# Editing an antibody against an Rha family regulator

The target is an Rha family transcriptional regulator from Enterobacteriaceae, possibly just one of its domains.

Target sequence: MMLSTEIRMTSSEIAELTGKKHKNVIADCRTVFEALNLQSADFSADYIDAQKEFILDRDLTMTLVMGYSIPLRHRVARRLRELESLRGAMGMRVFEEVAA

Starting antibody Fv, numbered sequentially along each chain: VH: EVQLVESGAEVKKPGSSVKVSCKASGGKFRLYYFTWVRQAPGQGLEWVGGFLAAYNIENYAQKFQGRVTITADESTSTAYMELTSLTSEDTAVYYCARGTPISAFILGPWGQGTLVTVSS VL: DIQLTQSPSSLSASVGDRVTITCQASQDIEGELNWYQQKPGKAPNLLIYDASTLQTGVPSRFRGSGSGTDFTFTISSLQPEDIATYYCQQGYEVPTTFGQGTRLEIK

This is the structural model for those sequences.
Amino acid sequence: MMLSTEIRMTSSEIAELTGKKHKNVIADCRTVFEALNLQSADFSADYIDAQKEFILDRDLTMTLVMGYSIPLRHRVARRLRELESLRGAMGMRVFEEVAA
Amino acid sequence: EVQLVESGAEVKKPGSSVKVSCKASGGKFRLYYFTWVRQAPGQGLEWVGGFLAAYNIENYAQKFQGRVTITADESTSTAYMELTSLTSEDTAVYYCARGTPISAFILGPWGQGTLVTVSS
Amino acid sequence: DIQLTQSPSSLSASVGDRVTITCQASQDIEGELNWYQQKPGKAPNLLIYDASTLQTGVPSRFRGSGSGTDFTFTISSLQPEDIATYYCQQGYEVPTTFGQGTRLEIK
């Protein structure tokens, strides 16, 4: 069995974590995608027209929050580190088999 | 305001199993880490394990590895902890607690506790 | 695993006294140290998180400080309702761990 090591955050999660309105996080994501020549549809949860949310990998999440205040950047960075730590500490038998 | 309500007290025999529930009401469930902490009579607090539904993450303290399973039902916002092969050393109050979006281990709301008594 | 050692294990003080409890971590945990109050027969209640941040609704007589391995919890003017056991807890790594507790009584 293979555990996914990729942590991905949704725009809804980022909004809750930062206290920003979700629509504003969506707008910020679009600004990042445009600046990086990426297509918004590639990051949508199948609802690009409804704009329900975007799903960002670690690099895009960090790129997004670099435009946020220092306290908010720190909050998101801390959350990412914690999620990686929790996933890394999942049931020893599972991780021991994968890591070995 | 989020409230965590746990299942009622249980009396169990050695070698049996117990399943404690923790229902979260008035608050979000999926993005929050839920933790189980136990306290034997007159003793301190001991982490048992936890679960984060959004990432399908489950963590267990080494002492309980192989005997504990933590699960969740998102449709009812209820977490469960099952502990098997009970001994008298498992007699304790079992609390659930919820983390925050910022940190899994900043334990804000706590359940009222479930007393599990293991006696012969 | 990170061990937390609280001092003292118990103490008695008078209403109005300044009360100080310390927590020492077995390794550097930066500022990820939380403090809980547990009254008899009740669940623990979060007072302070990240060493010094007061949880919403907690009276300002409660304070926390420290970083690294040495942390301090202070009640500036002890009140009768502060009779409880106090625990420190680290959130820095899995598994999260608690100090052994400090039982506080009023003279």
């Amino acid at each position: 069995m293979m555990l996914s090591t990729e942590i991905r955050m949704t725009s809804s999660e980022i909004a809750e974590l930062t206290g920003k309105k979700h629509k504003n996080v969506i707008a910020d994501c679009r600004t990042v995608f445009e600046a990086l020549n990426l297509q918004s549809a590639d990051f949508s949860a199948d609802y690009i027209d409804a704009q329900k949310e975007f799903i960002l990998d670690r690099d895009l999440t960090m790129t997004l929050v670099m435009g946020y205040s220092i306290p908010l950047r720190h909050r998101v960075a801390r959350r990412l580190r914690e999620l990686e730590s929790l996933r890394g500490a999942m049931g020893m038998r599972v991780f021991e088999e994968v890591a070995a | 305001e989020v409230q965590l309500v746990e299942s009622g007290a249980e009396v169990k025999k050695p070698g049996s199993s117990v399943k404690v529930s923790c229902k979260a009401s008035g608050g979000k469930f999926r993005l929050y880490y839920f933790t189980w902490v136990r306290q034997a009579p007159g003793q301190g607090l001991e982490w048992v394990g936890g679960f984060l539904a959004a990432y399908n993450i489950e963590n267990y303290a080494q002492k309980f590895q192989g005997r504990v399973t933590i699960t969740a039902d998102e449709s009812t916002s209820t977490a469960y902890m099952e502990l098997t092969s009970l001994t008298s050393e498992d007699t304790a109050v079992y609390y659930c607690a919820r983390g925050t979006p910022i940190s899994a281990f900043i334990l804000g709301p706590w359940g009222q506790g479930t007393l599990v008594t293991v006696s012969s | 695993d990170i061990q937390l050692t609280q001092s003292p294990s118990s103490l008695s003080a008078s209403v109005g006294d300044r009360v100080t409890i310390t927590c020492q971590a077995s390794q550097d945990i930066e500022g990820e140290l939380n403090w809980y109050q547990q009254k008899p027969g009740k669940a623990p209640n979060l007072l302070i998180y990240d060493a010094s941040t007061l949880q919403t609704g907690v009276p300002s007589r409660f304070r926390g400080s420290g970083s690294g391995t040495d942390f301090t919890f202070t009640i500036s003017s002890l009140q009768p309702e502060d009779i409880a056991t106090y625990y420190c807890q680290q959130g820095y790594e899995v598994p999260t761990t608690f100090g052994q507790g400090t039982r506080l009584e009023i003279k």

Nothing here has been measured: all structures and effects on binding are model predictions.

## Design 1

What does heavy-chain Tyr32His + Ile102Val do to the starting design?

Result: The pair is predicted to be tolerated, and the start remains the current lead. In CDR-H1, Tyr32 hydrogen-bonds to and packs against target Glu16, whereas the shorter histidine only grazes it. In CDR-H3, valine rests against target Arg75 as isoleucine does. Neither larger side chain seems essential.

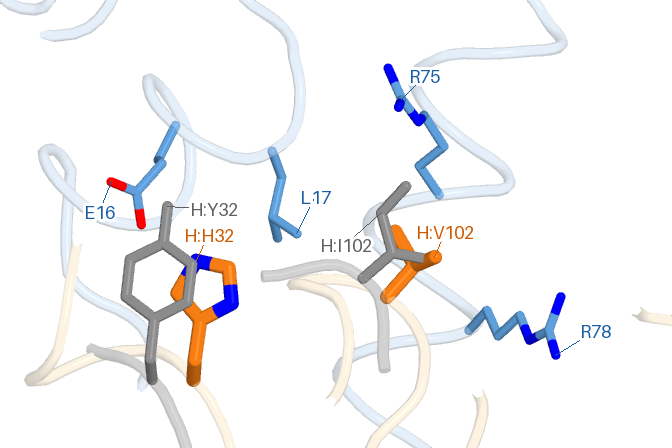
Heavy-chain Tyr32His + Ile102Val near target Glu16 and Arg75, with old side chains gray, new ones orange and target residues blue. These views use one predicted model apiece and draw its polar contacts as dashes; only those that persist from model to model count as bonds in the text.

## Design 2

How does heavy-chain Lys28Arg + Ala104Asp fare?

Result: Predicted binding is weaker, so both edits are dropped. CDR-H1 position 28 trades its salt bridge with target Glu16 for a hydrogen bond to target Tyr47. In CDR-H3, Asp104 pairs with target Arg79 but sits near target Glu82, which may repel it. The antibody also shifts, losing contacts with target Ala89 and Met90.

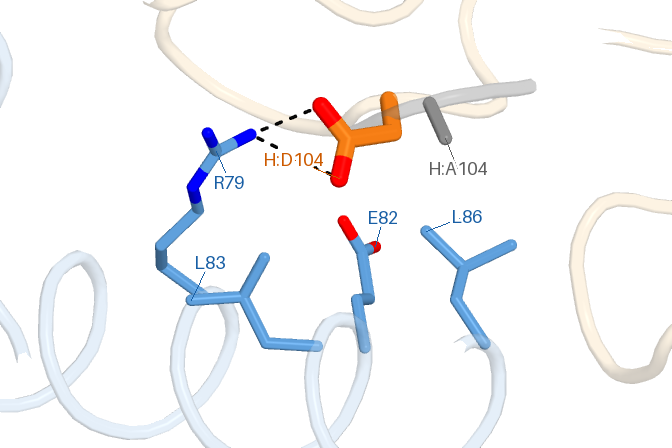
Heavy-chain Ala104Asp with target Arg79, Glu82, Leu83 and Leu86.

## Design 3

What follows from heavy-chain Tyr33Arg + Ala104Leu?

Result: The modelled interaction gets stronger, and this becomes the current lead. Arg33 in CDR-H1 lies against target Leu86, as the tyrosine did. Leu104 keeps alanine's backbone hydrogen bond to target Glu82 and adds packing against target Arg79, Glu82 and Leu83. Charged residues have hydrocarbon stems, so leucine plausibly suits this stretch of helix, though either edit could supply the gain. Other contacts rearrange, and heavy-chain Lys28 loses its salt bridge.

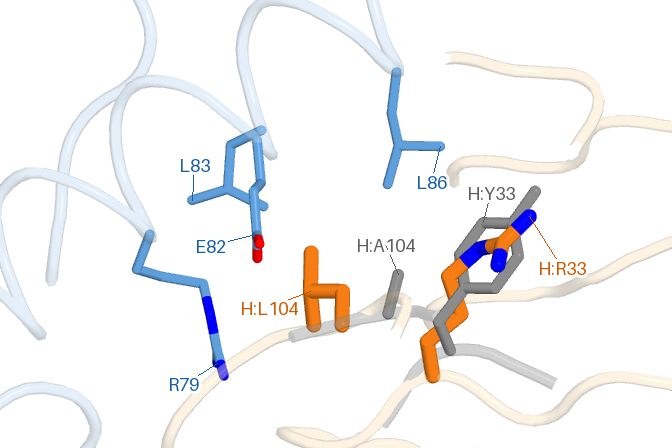
Heavy-chain Tyr33Arg + Ala104Leu beside target Arg79, Glu82, Leu83 and Leu86.

## Design 4

Where does heavy-chain Pro101Lys + light-chain Val94Pro take us?

Result: The pair is expected to enhance affinity, and both edits join the current lead. Lys101 in CDR-H3 retains proline's backbone hydrogen bond to target Arg79, while reaching target Glu16 to pack against it and hydrogen-bond to its backbone. In CDR-L3, valine contacts only target Ala89, but the compact proline ring also meets Ser85 and Leu86. Both changes could contribute.

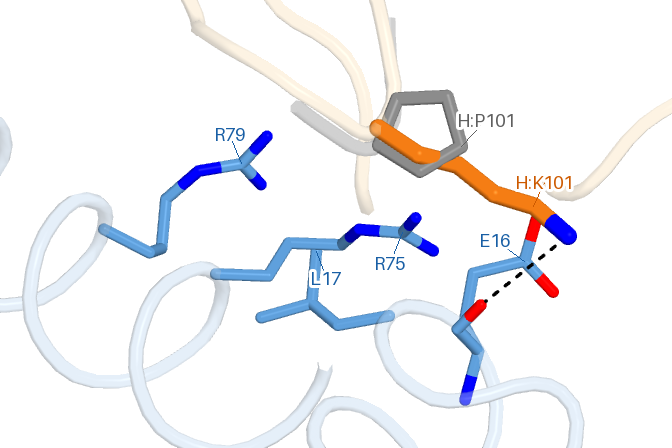
Heavy-chain Pro101Lys with target Glu16, Leu17, Arg75 and Arg79.

## Design 5

What happens with heavy-chain Asn56Asp + Ser103Asp?

Result: This is predicted to be severely damaging and is set aside. The model cannot place the antibody reliably, so the new contacts are unknown. In the current lead, Asn56 in CDR-H2 just brushes target Met90, and Ser103 in CDR-H3 hydrogen-bonds to target Glu82. Replacing that hydroxyl with a negative charge could turn attraction into repulsion, although Asp56 may share the blame.

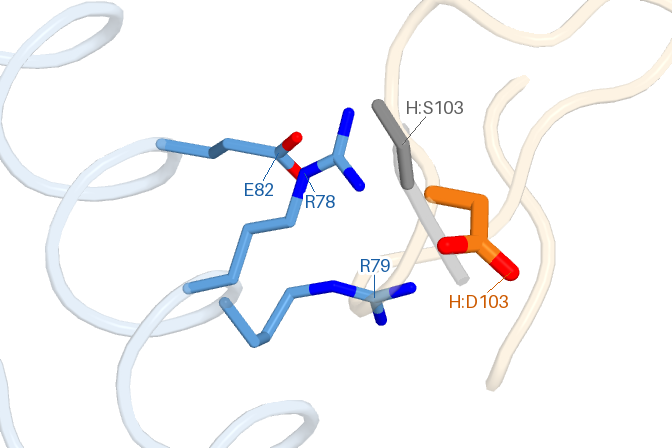
Heavy-chain Ser103Asp, laid onto the earlier design's pose, near target Arg78, Arg79 and Glu82.

## Design 6

What does heavy-chain Ile102Glu do alone?

Result: Predicted binding is about the same, and the current lead stands. Packing against target Arg75 gives way to a salt bridge with it. Meanwhile, heavy-chain Asn59 gains a hydrogen bond to the backbone of target Leu86, and heavy-chain Lys101 loses its own to Glu16. A salt bridge may barely repay the cost of pulling two charges away from water.

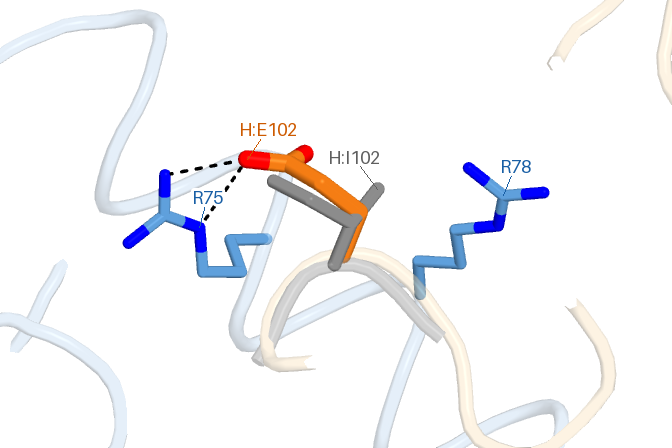
Heavy-chain Ile102Glu beside target Arg75 and Arg78.

## Design 7

How does light-chain Pro95Ser, in CDR-L3, affect the complex?

Result: The edit is predicted to be advantageous and enters the current lead. Neither residue makes lasting contact with the target, and heavy-chain Leu104 actually loses its packing against target Glu82 and Leu83. The contacts do not explain the gain. Perhaps serine's freer backbone lets the loop settle better around the neighbouring Pro94.

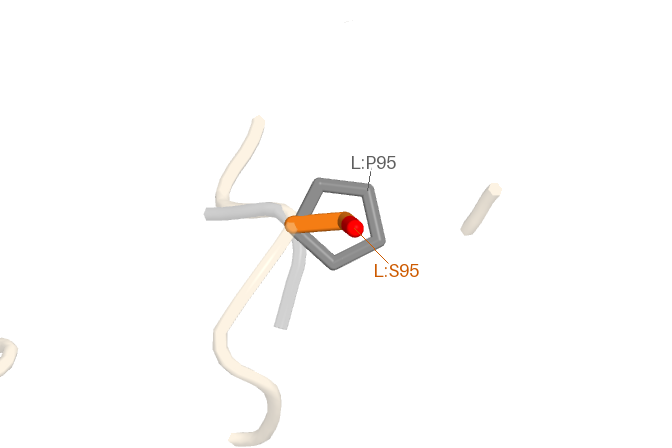
Light-chain Pro95Ser, with no target residue close enough to draw.

## Design 8

What comes of heavy-chain Ile102Glu + light-chain Glu30Ile?

Result: The pair is expected to leave affinity essentially unchanged and is not kept. Ile102 now only skims the target, while glutamate again forms a salt bridge with target Arg75. Position 30 in CDR-L1 has no persistent target contact with either side chain. Once more, the added charge pair brings no net benefit.

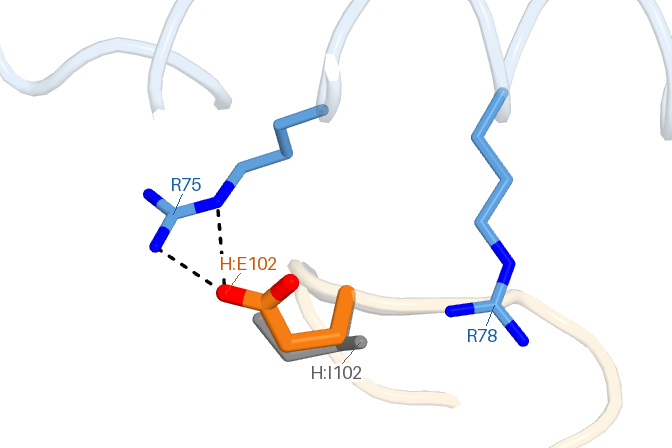
Heavy-chain Ile102Glu with target Arg75 and Arg78.

## Design 9

How does the model respond to heavy-chain Lys28Glu + Ile57Thr?

Result: These edits are predicted to be tolerated, leaving the current lead in place. Glu28 still packs against target Glu16 despite their like charges. In CDR-H2, the smaller, more polar Thr57 keeps isoleucine's contacts with target Leu86 and Met90 but lets go of Arg87. With its salt bridge already gone, position 28 seems fairly indifferent to charge.

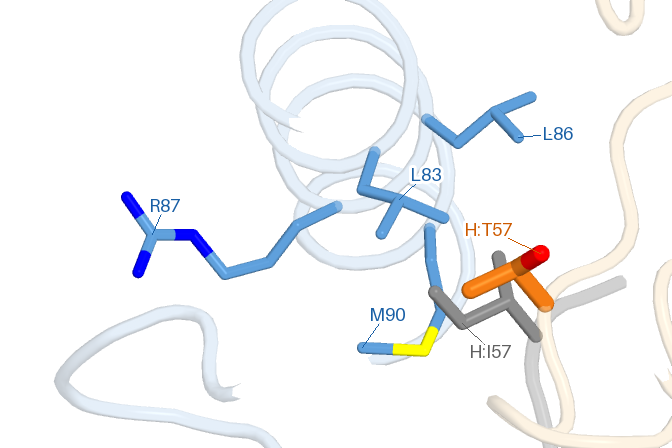
Heavy-chain Ile57Thr beside target Leu83, Leu86, Arg87 and Met90.

## Design 10

What is the effect of heavy-chain Asn59Ser + Leu104His?

Result: Predicted binding is much weaker, and neither edit survives. No trustworthy pose emerges, so we can reason only from the current lead. There, Asn59 in CDR-H2 lightly touches target Leu86, Ala89 and Met90, while Leu104 lies against target Arg79 and bonds to Glu82 through its backbone. A rigid, polar ring may fit poorly in leucine's place, but the two edits cannot be separated.

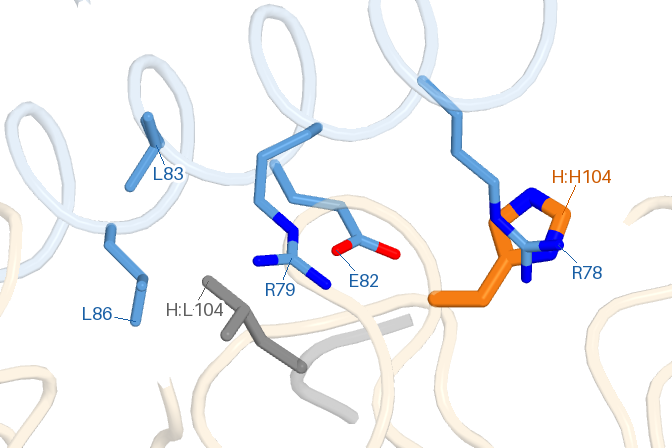
Heavy-chain Leu104His, laid onto the earlier design's pose, near target Arg79, Glu82 and Leu83.

## Design 11

What should we expect from heavy-chain Leu52Phe + Ser103Ala?

Result: The modelled interaction gets weaker, so the current lead stays. Phe52 in CDR-H2 packs against target Glu13 and Leu83, where leucine makes only glancing contacts. Ala103 meets target Arg78 but has no hydroxyl to offer Glu82. Heavy-chain Tyr55 also loses its hold on target Ile7 and Arg8. These losses may outweigh the gains, which include a salt bridge between heavy-chain Arg30 and target Glu53.

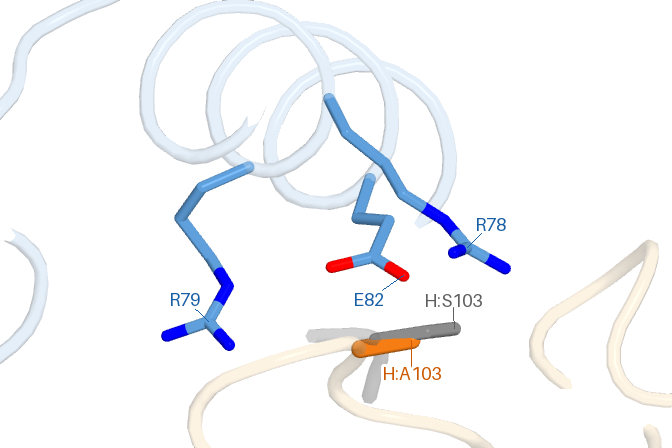
Heavy-chain Ser103Ala with target Arg78, Arg79 and Glu82.

## Design 12

What if heavy-chain Lys101Pro + Leu104Ala restores two starting residues?

Result: The reversal is expected to reduce affinity and is discarded. Pro101 packs against target Leu17 but lacks lysine's contacts with Glu16 and Arg79. Ala104 keeps the backbone bond to target Glu82 yet no longer covers Arg79. This supports the value of the two longer side chains together, without showing each one's share.

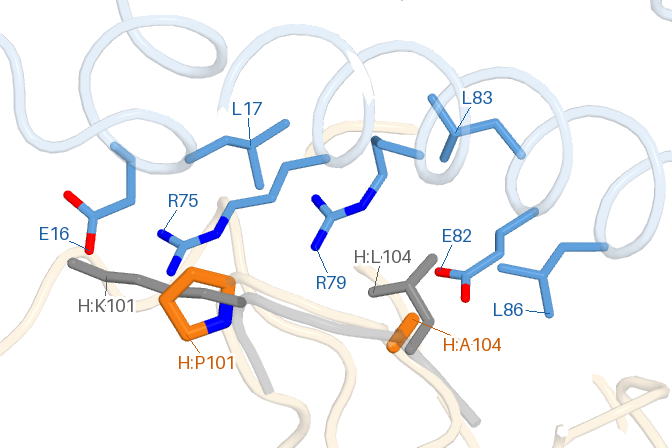
Heavy-chain Lys101Pro + Leu104Ala near target Glu16, Leu17, Arg79 and Glu82.

## Design 13

How does heavy-chain Ile57Val + Leu104Phe compare?

Result: The combination is predicted to be damaging and is not adopted. Val57 keeps target Leu86 and Met90 but loses Arg87. Phe104 spreads beyond target Arg79 onto Glu82, Leu83 and Leu86. However, light-chain Glu32 now sits near the like-charged target Glu82, and heavy-chain Tyr55 slips off target Ile7. Since Thr57 also loses Arg87 in a tolerated design, the bulky ring is the likelier cause.

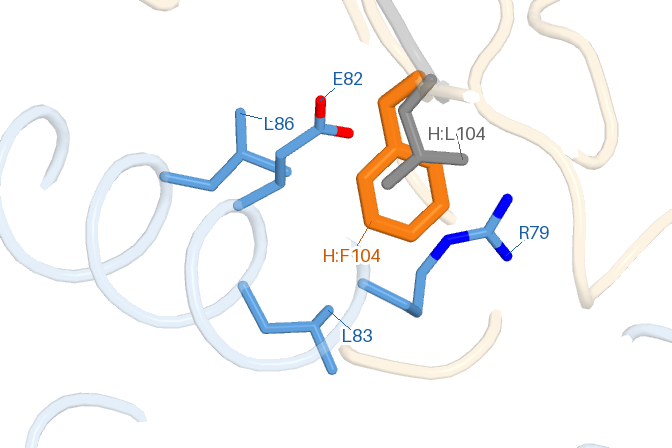
Heavy-chain Leu104Phe beside target Arg79, Glu82, Leu83 and Leu86.

## Design 14

What does heavy-chain Ser103His + light-chain Asp50Trp bring?

Result: The modelled interaction gets far weaker, and the current lead is retained. His103 still hydrogen-bonds to target Glu82 and now packs against it too. In CDR-L2, Trp50 lies against target Arg78 but cannot replace aspartate's salt bridge. Heavy-chain Tyr55 loses target Ile7 and Arg8, while heavy-chain Lys101 moves close to the positive target Arg75. The missing charge pair, the added bulk or both could be responsible.

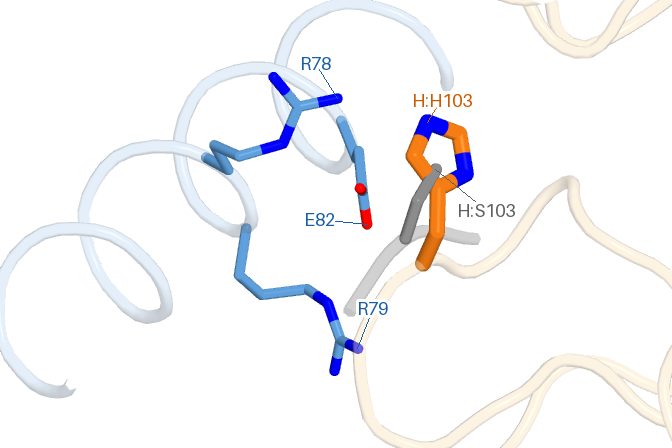
Heavy-chain Ser103His with target Arg78, Arg79 and Glu82.

## Design 15

What changes with heavy-chain Tyr55His + Phe105Tyr?

Result: Predicted binding holds about level, so the edits are not carried forward. In CDR-H2, His55 keeps tyrosine's hydrogen bond to target Glu13 and its packing on Glu13 and Leu83, but no longer reaches Ile7 or the Arg8 backbone. In CDR-H3, Tyr105 preserves the packing on target Glu82 and Leu86 and adds a hydrogen bond to the Glu82 backbone. That gain might offset a loss at position 55.

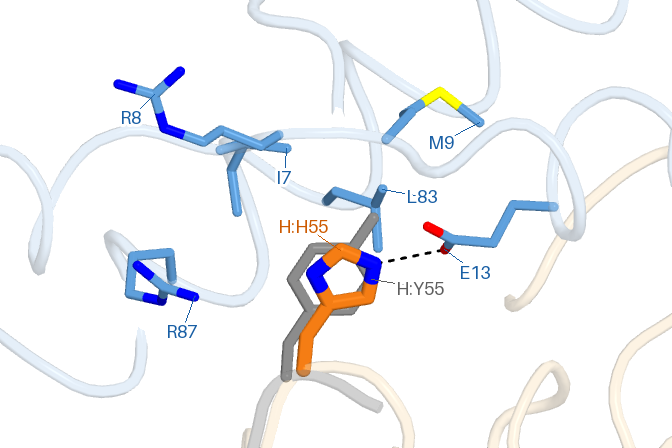
Heavy-chain Tyr55His near target Ile7, Arg8, Glu13 and Leu83.

## Design 16

What does heavy-chain Tyr55Phe do by itself?

Result: Predicted binding is weaker, and the tyrosine stays. The ring still packs against target Ile7 and Leu83, but without the hydroxyl it loses both hydrogen bonds, to Glu13 and the Arg8 backbone, along with packing on Glu13. This single edit isolates the hydroxyl's value. Since histidine keeps the Glu13 bond in a tolerated design, that bond may be the more important one.

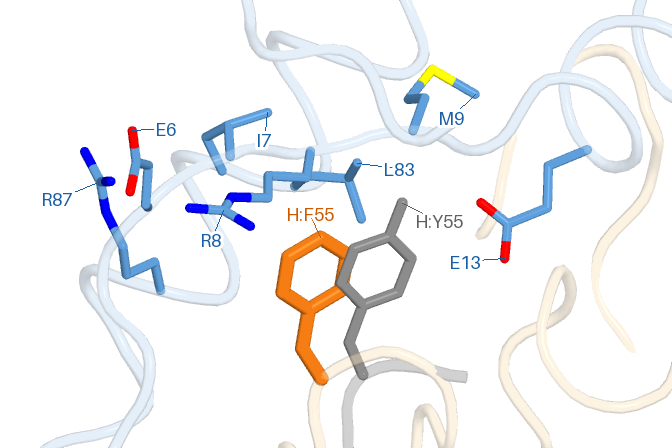
Heavy-chain Tyr55Phe near target Ile7, Arg8, Glu13 and Leu83.

## What this target wants

The best overall is design 7, which carries heavy-chain Tyr33Arg + Pro101Lys + Ala104Leu and light-chain Val94Pro + Pro95Ser. Its interface is modelled with confidence, and its predicted binding is far stronger than the start's.

Final sequence: VH: EVQLVESGAEVKKPGSSVKVSCKASGGKFRLYRFTWVRQAPGQGLEWVGGFLAAYNIENYAQKFQGRVTITADESTSTAYMELTSLTSEDTAVYYCARGTKISLFILGPWGQGTLVTVSS VL: DIQLTQSPSSLSASVGDRVTITCQASQDIEGELNWYQQKPGKAPNLLIYDASTLQTGVPSRFRGSGSGTDFTFTISSLQPEDIATYYCQQGYEPSTTFGQGTRLEIK

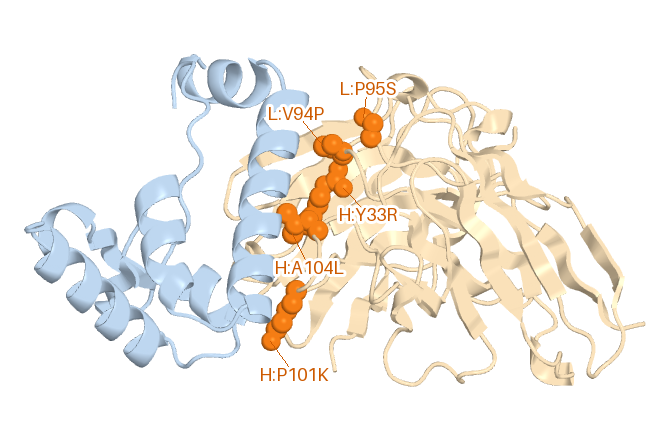
The final complex, with the target pale blue, the binder pale orange and side chains that differ from the start as orange spheres.

Along the target helix from Arg78 to Met90, the predictions favor a small hydrogen-bond donor at heavy-chain 103 for Glu82 and a medium aliphatic side chain at heavy-chain 104 for Arg79. They also favor keeping light-chain Asp50 opposite Arg78. Heavy-chain Arg33, Ile57 and Phe105 and light-chain Pro94 cover target Leu86 and its neighbours. Most of this evidence comes from paired edits, so individual roles remain inferences.

Around target Glu13 and Glu16, the predictions favor a ring that can donate a hydrogen bond at heavy-chain 55 and the long reach of lysine at heavy-chain 101. Away from direct contact, they prefer serine to proline at light-chain 95. Heavy-chain 28, 32 and 102 appear more forgiving.

The predictions argue against acids facing target Glu82, rings at heavy-chain 103 or 104, and a purely nonpolar ring at heavy-chain 55. Extra packing or a new salt bridge is no guarantee of stronger predicted binding, especially when it disturbs the polar contacts already in place.